The binder covered a largely helical surface of a DNA-binding NarL/FixJ family response regulator from Pseudomonadota. Nonpolar side chains ran along this surface, bordered by polar and charged residues and by a loop leading into another helix. The binder was a 75-residue helical miniprotein.

Target sequence: MPSQARSDRVRILLADDHVIFRDGLKLLLGLEPGWQIVGEQSSLDGLHARVAELTPDLLLLDYHMPGGDTAASVAWLRQRHPELKIAMLTGAQSPTVFKQLLDLGVHALLLKQGSGAELVEALRRVLRGDVVVDAALRQQAEAADPGLTPRELQVTKMIAEGLSNAQMAELLHLAPKTVDKHRENLMRKLQVSSAAQLVARVRDLGLFS

Starting binder sequence: MNYPDRLLQTLGDLLLALEREIDRDGGATEDSRYRFNLLAFTYEEFKARFTFDDARLYRQVEGAFARLIAKIAAS

Predicted complex (target, then binder):
Amino acid sequence: MPSQARSDRVRILLADDHVIFRDGLKLLLGLEPGWQIVGEQSSLDGLHARVAELTPDLLLLDYHMPGGDTAASVAWLRQRHPELKIAMLTGAQSPTVFKQLLDLGVHALLLKQGSGAELVEALRRVLRGDVVVDAALRQQAEAADPGLTPRELQVTKMIAEGLSNAQMAELLHLAPKTVDKHRENLMRKLQVSSAAQLVARVRDLGLFS
Amino acid sequence: MNYPDRLLQTLGDLLLALEREIDRDGGATEDSRYRFNLLAFTYEEFKARFTFDDARLYRQVEGAFARLIAKIAAS
Repeated sequence: MPSQARSDRVRILLADDHVIFRDGLKLLLGLEPGWQIVGEQSSLDGLHARVAELTPDLLLLDYHMPGGDTAASVAWLRQRHPELKIAMLTGAQSPTVFKQLLDLGVHALLLKQGSGAELVEALRRVLRGDVVVDAALRQQAEAADPGLTPRELQVTKMIAEGLSNAQMAELLHLAPKTVDKHRENLMRKLQVSSAAQLVARVRDLGLFS
Repeated sequence: MNYPDRLLQTLGDLLLALEREIDRDGGATEDSRYRFNLLAFTYEEFKARFTFDDARLYRQVEGAFARLIAKIAAS
């Protein structure tokens, strides 16, 4: 079927759980010629279905959303909707969260402390194909990167949850010696020498909140 | 009501809601200051792009901004 019934305007979905903020964004962003707010969400519940239904060009997404894991939702959307631009607008977070979002390939990482002019300009740049990251957030994310591989991060999480090496080997379908190697590498990268130090370092870095 | 006055009415409603939030909280927070700055910038954009026909509404919005500025400064 032809798409002539759809607007030629840029289609924006807002996801933020604060009513006053969302309504303020609708007023501000509605001033932009060629932009249209096509929907809004107050939680992560149903976000994937709403994206499929509304087919937005841009999702403006708050990190602190009820109804699920925001990073997991971003990962899912990036995989299934590669044309969707995702701009994160967030408050204070751990540097590890900022690194995670950058690694997921979000198209913007912006603070809720900038001006409205900065927000609008950042979104214009995203829509033109740029990736826009607040410089202070990029610096924090880079400084916090311990360099863990995905497998090492997985093992780190399991250790923090209290799993034994044998339990990890079984769950990951790995030889025990392979789990030992991942454990050795991640402990070196995190600069720790015991499980107790590992748990403390994970907390200090905010790796799993 | 014409389009610019409808925008101004909506902005005024958001300012009143923000004022009630700040009153309930016993002062402005980092989040409410950001929301105020967003609404203030939006208002400057409205004034740059539109003329408003409803003088009573315009004065009400100006008054709400003045009260919020004072409350945020006192926080």

In the starting model, the binder's first helix laid T10, L11 and L14 against target L27 and A17 against target I20, while binder E21 hydrogen-bonded to target H18. The second helix ran from Y34, beside target F21, to R49, beside target E32. All structures, and whether binding rose or fell, were computed predictions that no measurement confirmed. Each variant was made from, and compared with, the best design so far, called the reference.

## Variant 1

A17G+F46L+F50Y ranked about level with the starting design. Binder G17 only grazed target I20, L46 kept target L31 but lost L27, and Y50 had no stable partner. Elsewhere, binder N37 gained a hydrogen bond to the backbone of target G114, which may have offset the lost packing. The edits were not kept.

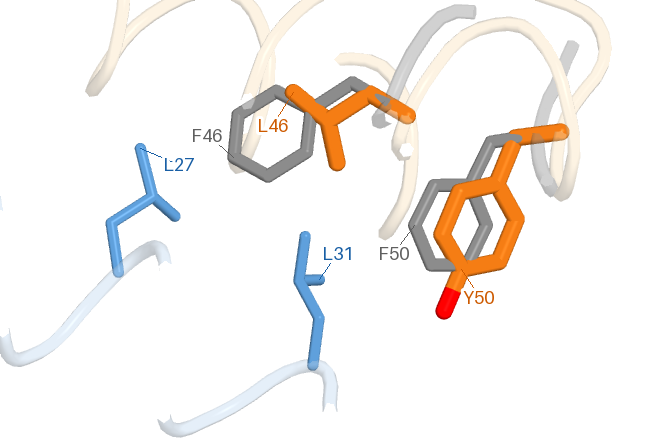
F46L+F50Y beside target L27 and L31, with old side chains in gray, new ones in orange and target residues in blue. The close-ups each come from a single predicted structure, whose polar contacts are dashed; a bond that most other predictions lack is treated as absent in the text.

## Variant 2

With E21D+F41N+E45H, computed binding went down sharply. No reliable complex was predicted. The edits shortened the side chain that bonded to target H18, replaced a ring lying on target L28, G116 and A117, and changed a neighbor of target L31. Their effects could not be separated.

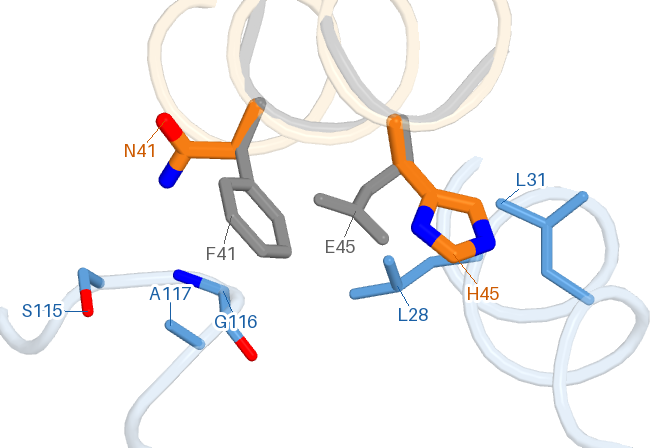
F41N+E45H laid onto the reference pose, near target L28, L31, G116 and A117.

## Variant 3

L14H+L38Y+F41H ranked far lower, and its placement on the target was uncertain. Binder L38 had nestled among target F21, G24, L25 and L28, where a tyrosine may have been too bulky. The histidines also put polar rings in place of nonpolar packing groups and could have contributed.

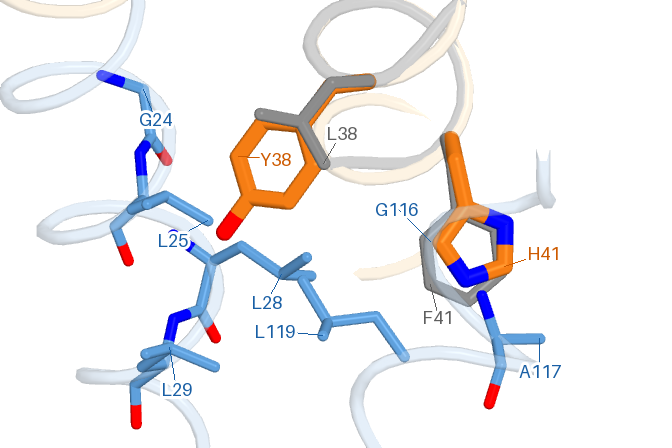
L38Y+F41H superimposed on the reference, with target G24, L25, L28 and A117.

## Variant 4

The single edit R49I made the modelled interface deteriorate severely. The arginine had rested on target L31 and formed a salt bridge with target E32. Isoleucine is shorter and uncharged, so loss of that pairing was the likely cause, although the variant gave no dependable pose to inspect.

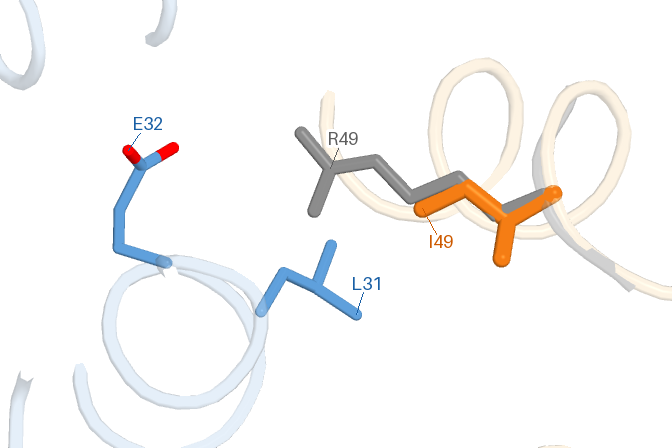
R49I laid onto the reference pose, beside target L31 and E32.

## Variant 5

Computed binding fell steeply for L14Y+F41N+F46Y, and no clear binding mode emerged. Binder L14 had contacted target D23 and L27, and binder F46 had covered target L27 and L31. Tyrosines may have crowded this helix face, but the loss of the F41 ring confounded that reading.

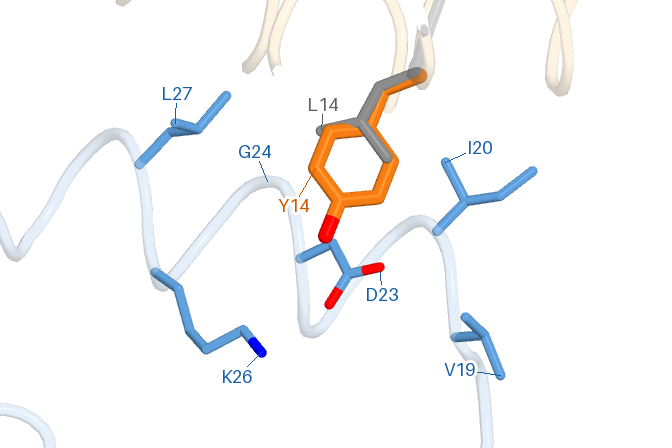
L14Y overlaid on the reference, near target I20, D23 and L27.

## Variant 6

L38T+R49I+F50W ranked far below the reference and could not be placed with confidence. R49I, which removed the salt bridge to target E32, had already caused a large drop alone. The result therefore said little about the smaller side chain at binder position 38 or the larger one at 50.

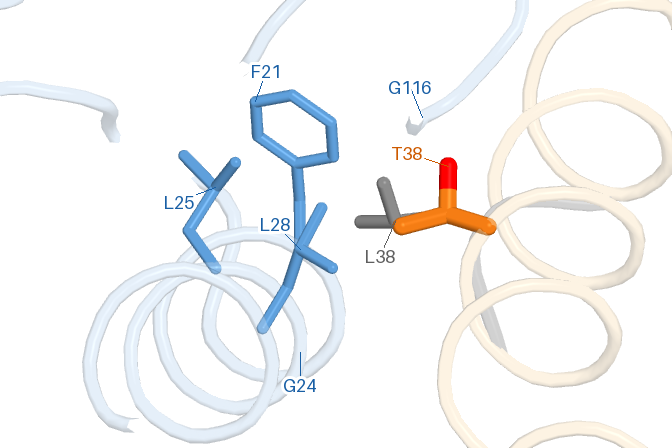
L38T in the reference pose, among target F21, G24, L25 and L28.

## Variant 7

Y3Q+A17G+L18I ranked lower, with an unresolved pose. Binder A17 had rested on target I20, whereas Y3 and L18 had only brushed target G30 and I20, respectively. Glycine and isoleucine together may have weakened the first helix, though each also appeared in a variant with unchanged rank.

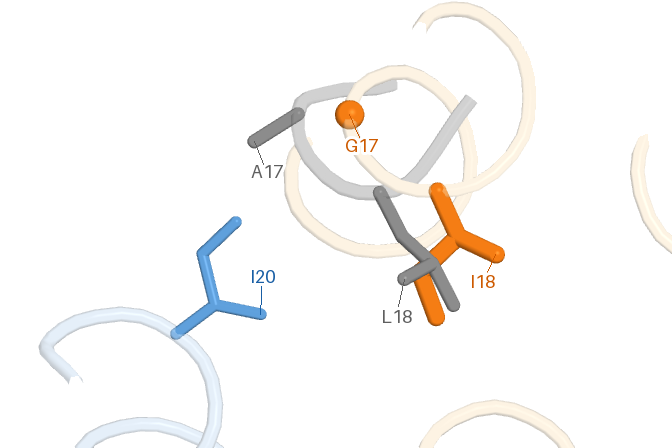
A17G+L18I next to target I20.

## Variant 8

G12Y left computed binding essentially unchanged. Neither glycine nor tyrosine made lasting contact with the target, so the added ring apparently lay outside the interface. The starting design remained the reference.

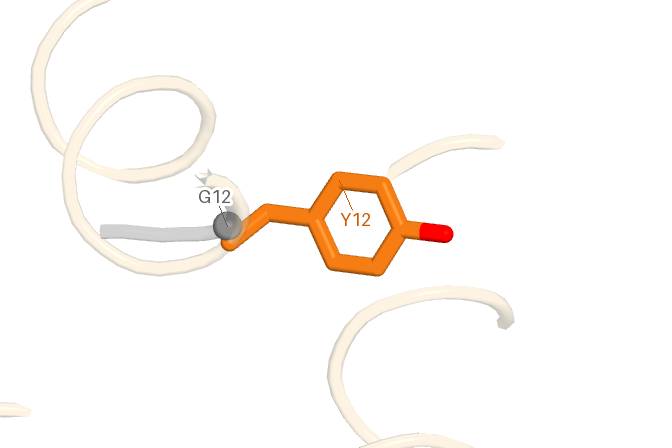
G12Y, with no target residue near enough to draw.

## Variant 9

F46M improved the modelled interface greatly and became the reference. Methionine kept the contact with target L31 and gave up L27. Around it, binder L7 reached target L27, T42 reached target L28, and N37 bonded to the backbone of target G114, while binder R35, L38 and E45 each lost some packing. A flexible, unbranched side chain may have let the helices settle better than the rigid ring had. Leucine had shown no such gain, but was tested only alongside other edits.

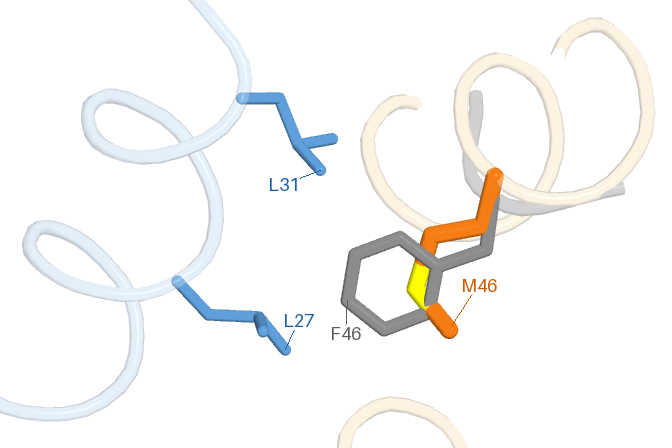
F46M beside target L27 and L31.

## Variant 10

Against the new reference, L14I+A17R+F41S ranked far lower, and its bound geometry was unreliable. Binder A17 had sat against target I20, where a long, charged arginine plausibly fitted poorly. The other edits changed residues facing target D23 and L28, so the cause was not isolated.

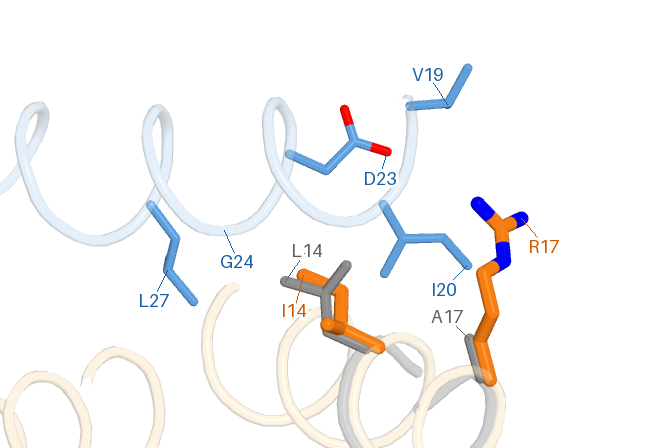
L14I+A17R laid onto the reference pose, with target I20, D23 and L27.

## Variant 11

Computed binding went up strongly with E30R+R35A+E45I, and all three edits were carried forward. Binder I45 packed against target L31, which the glutamate had only skimmed, giving that leucine a nonpolar partner. A35 largely withdrew from target F21, and R30 came lightly against the target around K112, where E30 had made no stable contact.

Meanwhile, binder L18 closed onto target I20 and E21 regained its hydrogen bond to target H18. Removing the bulky R35 may have made room for this approach, although no edit was tested separately.

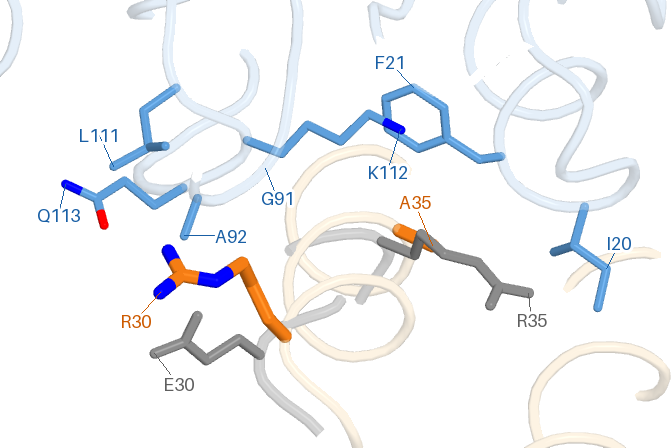
E30R+R35A near target I20, F21, K112 and Q113.

## Variant 12

Y34D+F41S+R56E ranked higher and replaced the reference. Binder D34 covered less of the target than tyrosine had, but retained F21 and K112 and hydrogen-bonded to Q113. Binder S41 exchanged the ring's nonpolar packing for contact with target S115 and a hydrogen bond to the backbone of G116. Position 56 stayed clear of the target, while binder L7 gained target L27 and L31, and binder D31 met target H18.

Short polar side chains thus appeared to suit this loop and the start of the following helix. F41S had also been part of the much lower-ranked variant 10, so its companions or background probably mattered.

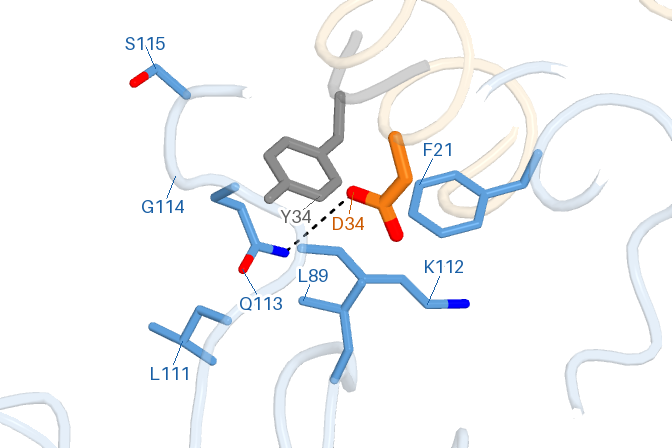
Y34D among target F21, K112, Q113 and G114.

## Variant 13

G12L+N37Q+A73R made no appreciable difference to the ranking and was not retained. Binder N37 had hydrogen-bonded to the backbone of target K112, Q113 and G114, whereas the longer glutamine merely brushed the loop. Positions 12 and 73 stayed off the interface. The contacts did not explain why losing those bonds cost so little.

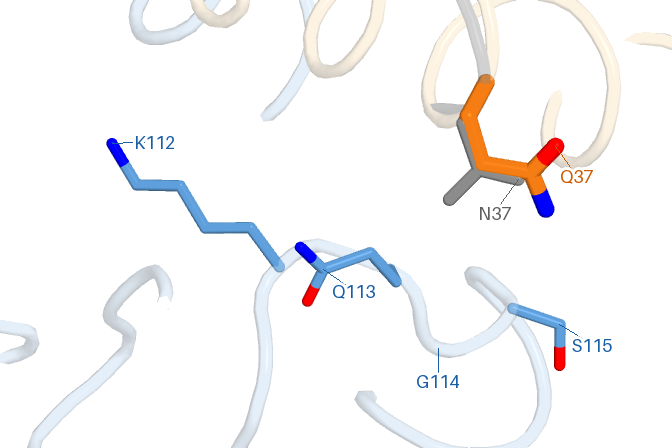
N37Q beside the target loop from K112 to S115.

## Variant 14

Computed binding held steady with L14V, and the reference stood. Valine lay against target D23 as leucine had, although binder L7 lost target L27. A smaller aliphatic side chain seemed sufficient here.

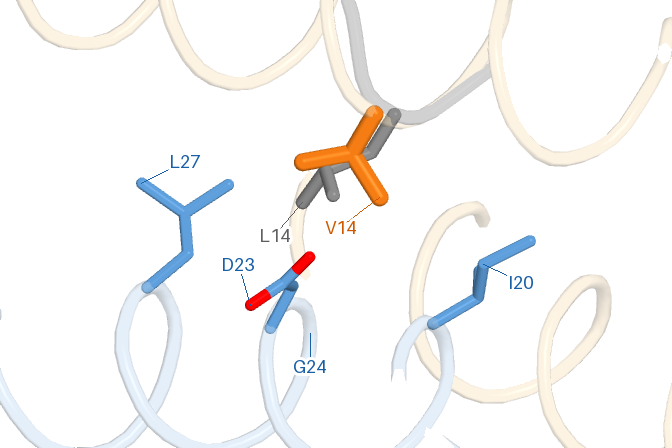
L14V near target I20, D23, G24 and L27.

## Variant 15

L7S+L18I+N37Q ranked alongside the reference without displacing it. Binder S7 gave up most of the packing on target L27 and L31, I18 kept target I20, and Q37 again lost the backbone bonds. Binder Y3 and F50 moved onto target L31, perhaps compensating.

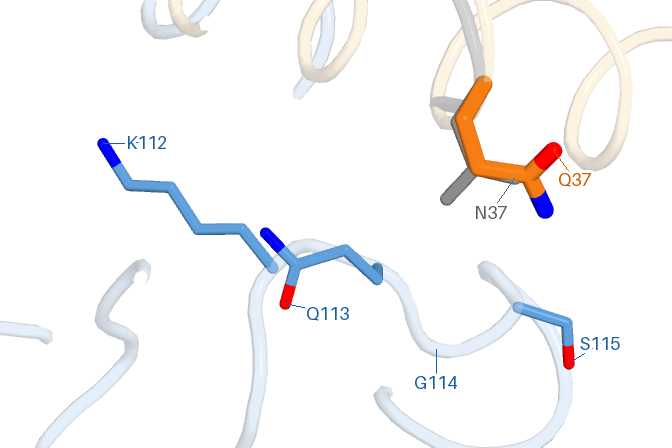
N37Q with target K112, Q113, G114 and S115.

## Variant 16

The modelled interface neither improved nor deteriorated with L7H, which was not kept. Histidine preserved the leucine's contacts with target L27 and L31, and binder F50 also met L31. The position apparently accepted a more polar side chain.

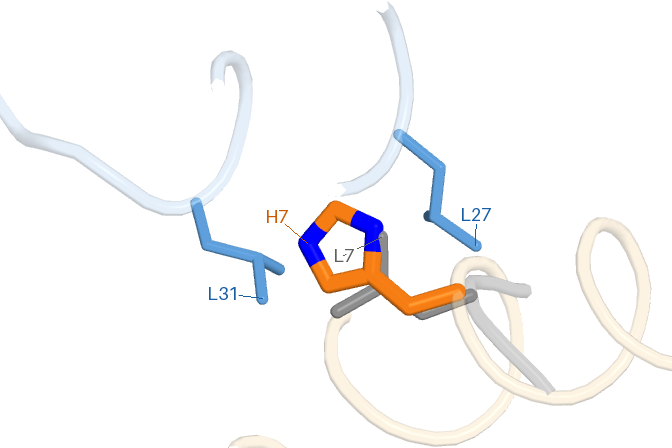
L7H against target L27 and L31.

## Variant 17

L14H+L18P+A35I brought computed binding down. Binder H14 stayed on target D23 and added a hydrogen bond to its backbone, and I35 extended from target F21 to H18 and I20. However, P18 nearly lost target I20, E21 no longer packed against target H18, and N37 lost its bond to target K112. Proline may have distorted the first helix, or isoleucine may have refilled the space opened by R35A. In either case, new contacts did not ensure a higher rank.

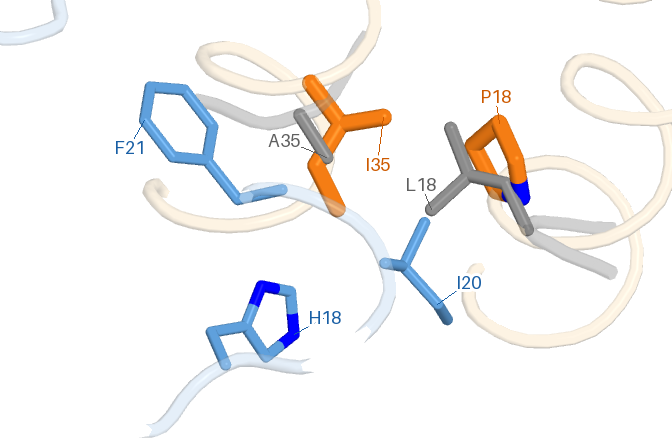
A35I+L18P near target H18, I20 and F21.

## Variant 18

L7M ranked about the same as the reference and was set aside. Methionine covered target L27 and L31 just as leucine had, consistent with a permissive position.

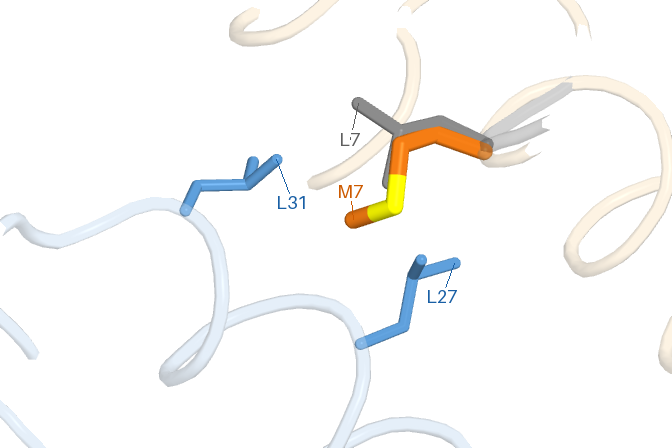
L7M beside target L27 and L31.

## The resulting design and the target's preferences

The best design was variant 12, which carried E30R+Y34D+R35A+F41S+E45I+F46M+R56E. It ranked far higher than the start, and its interface was predicted with confidence.

Final binder sequence: MNYPDRLLQTLGDLLLALEREIDRDGGATRDSRDAFNLLASTYEIMKARFTFDDAELYRQVEGAFARLIAKIAAS

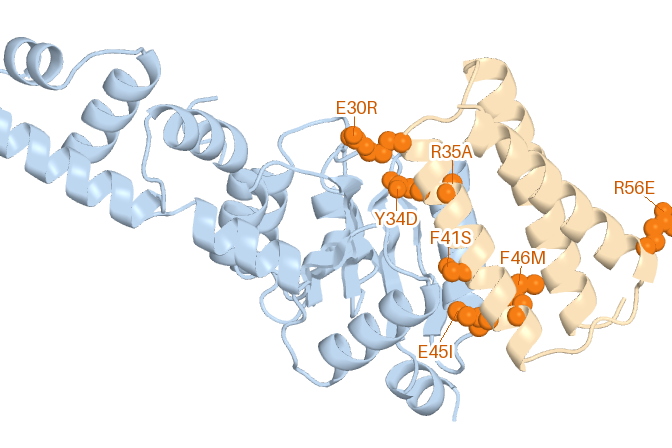
The final complex, with the target in pale blue, the binder in pale orange and side chains that differ from the start as orange spheres.

The predictions favored a nonpolar covering for the target helix from I20 to L31. Binder A17 and L18 met target I20, L38 lay over target F21, G24 and L25, and T10, L11 and T42 met target L27. At target L31 they favored binder I45 and the flexible M46, the only gain traced to a single edit. A small residue at binder position 35 also accompanied higher rank.

Around this core, the predictions favored polar partners: binder E21 for target H18, the short D34 and S41 for target Q113 and the G116 backbone, and R49 for target E32. Of these, only R49 was tested alone. Binder positions 7 and 12 tolerated varied side chains, 14 accepted valine, and 37 accepted glutamine despite the lost hydrogen bonds. The clearest change to avoid was replacing the charged R49 with isoleucine. On the weaker evidence of combined edits, the predictions also disfavored polar rings at 14, arginine at 17, proline at 18, and tyrosine in place of L38.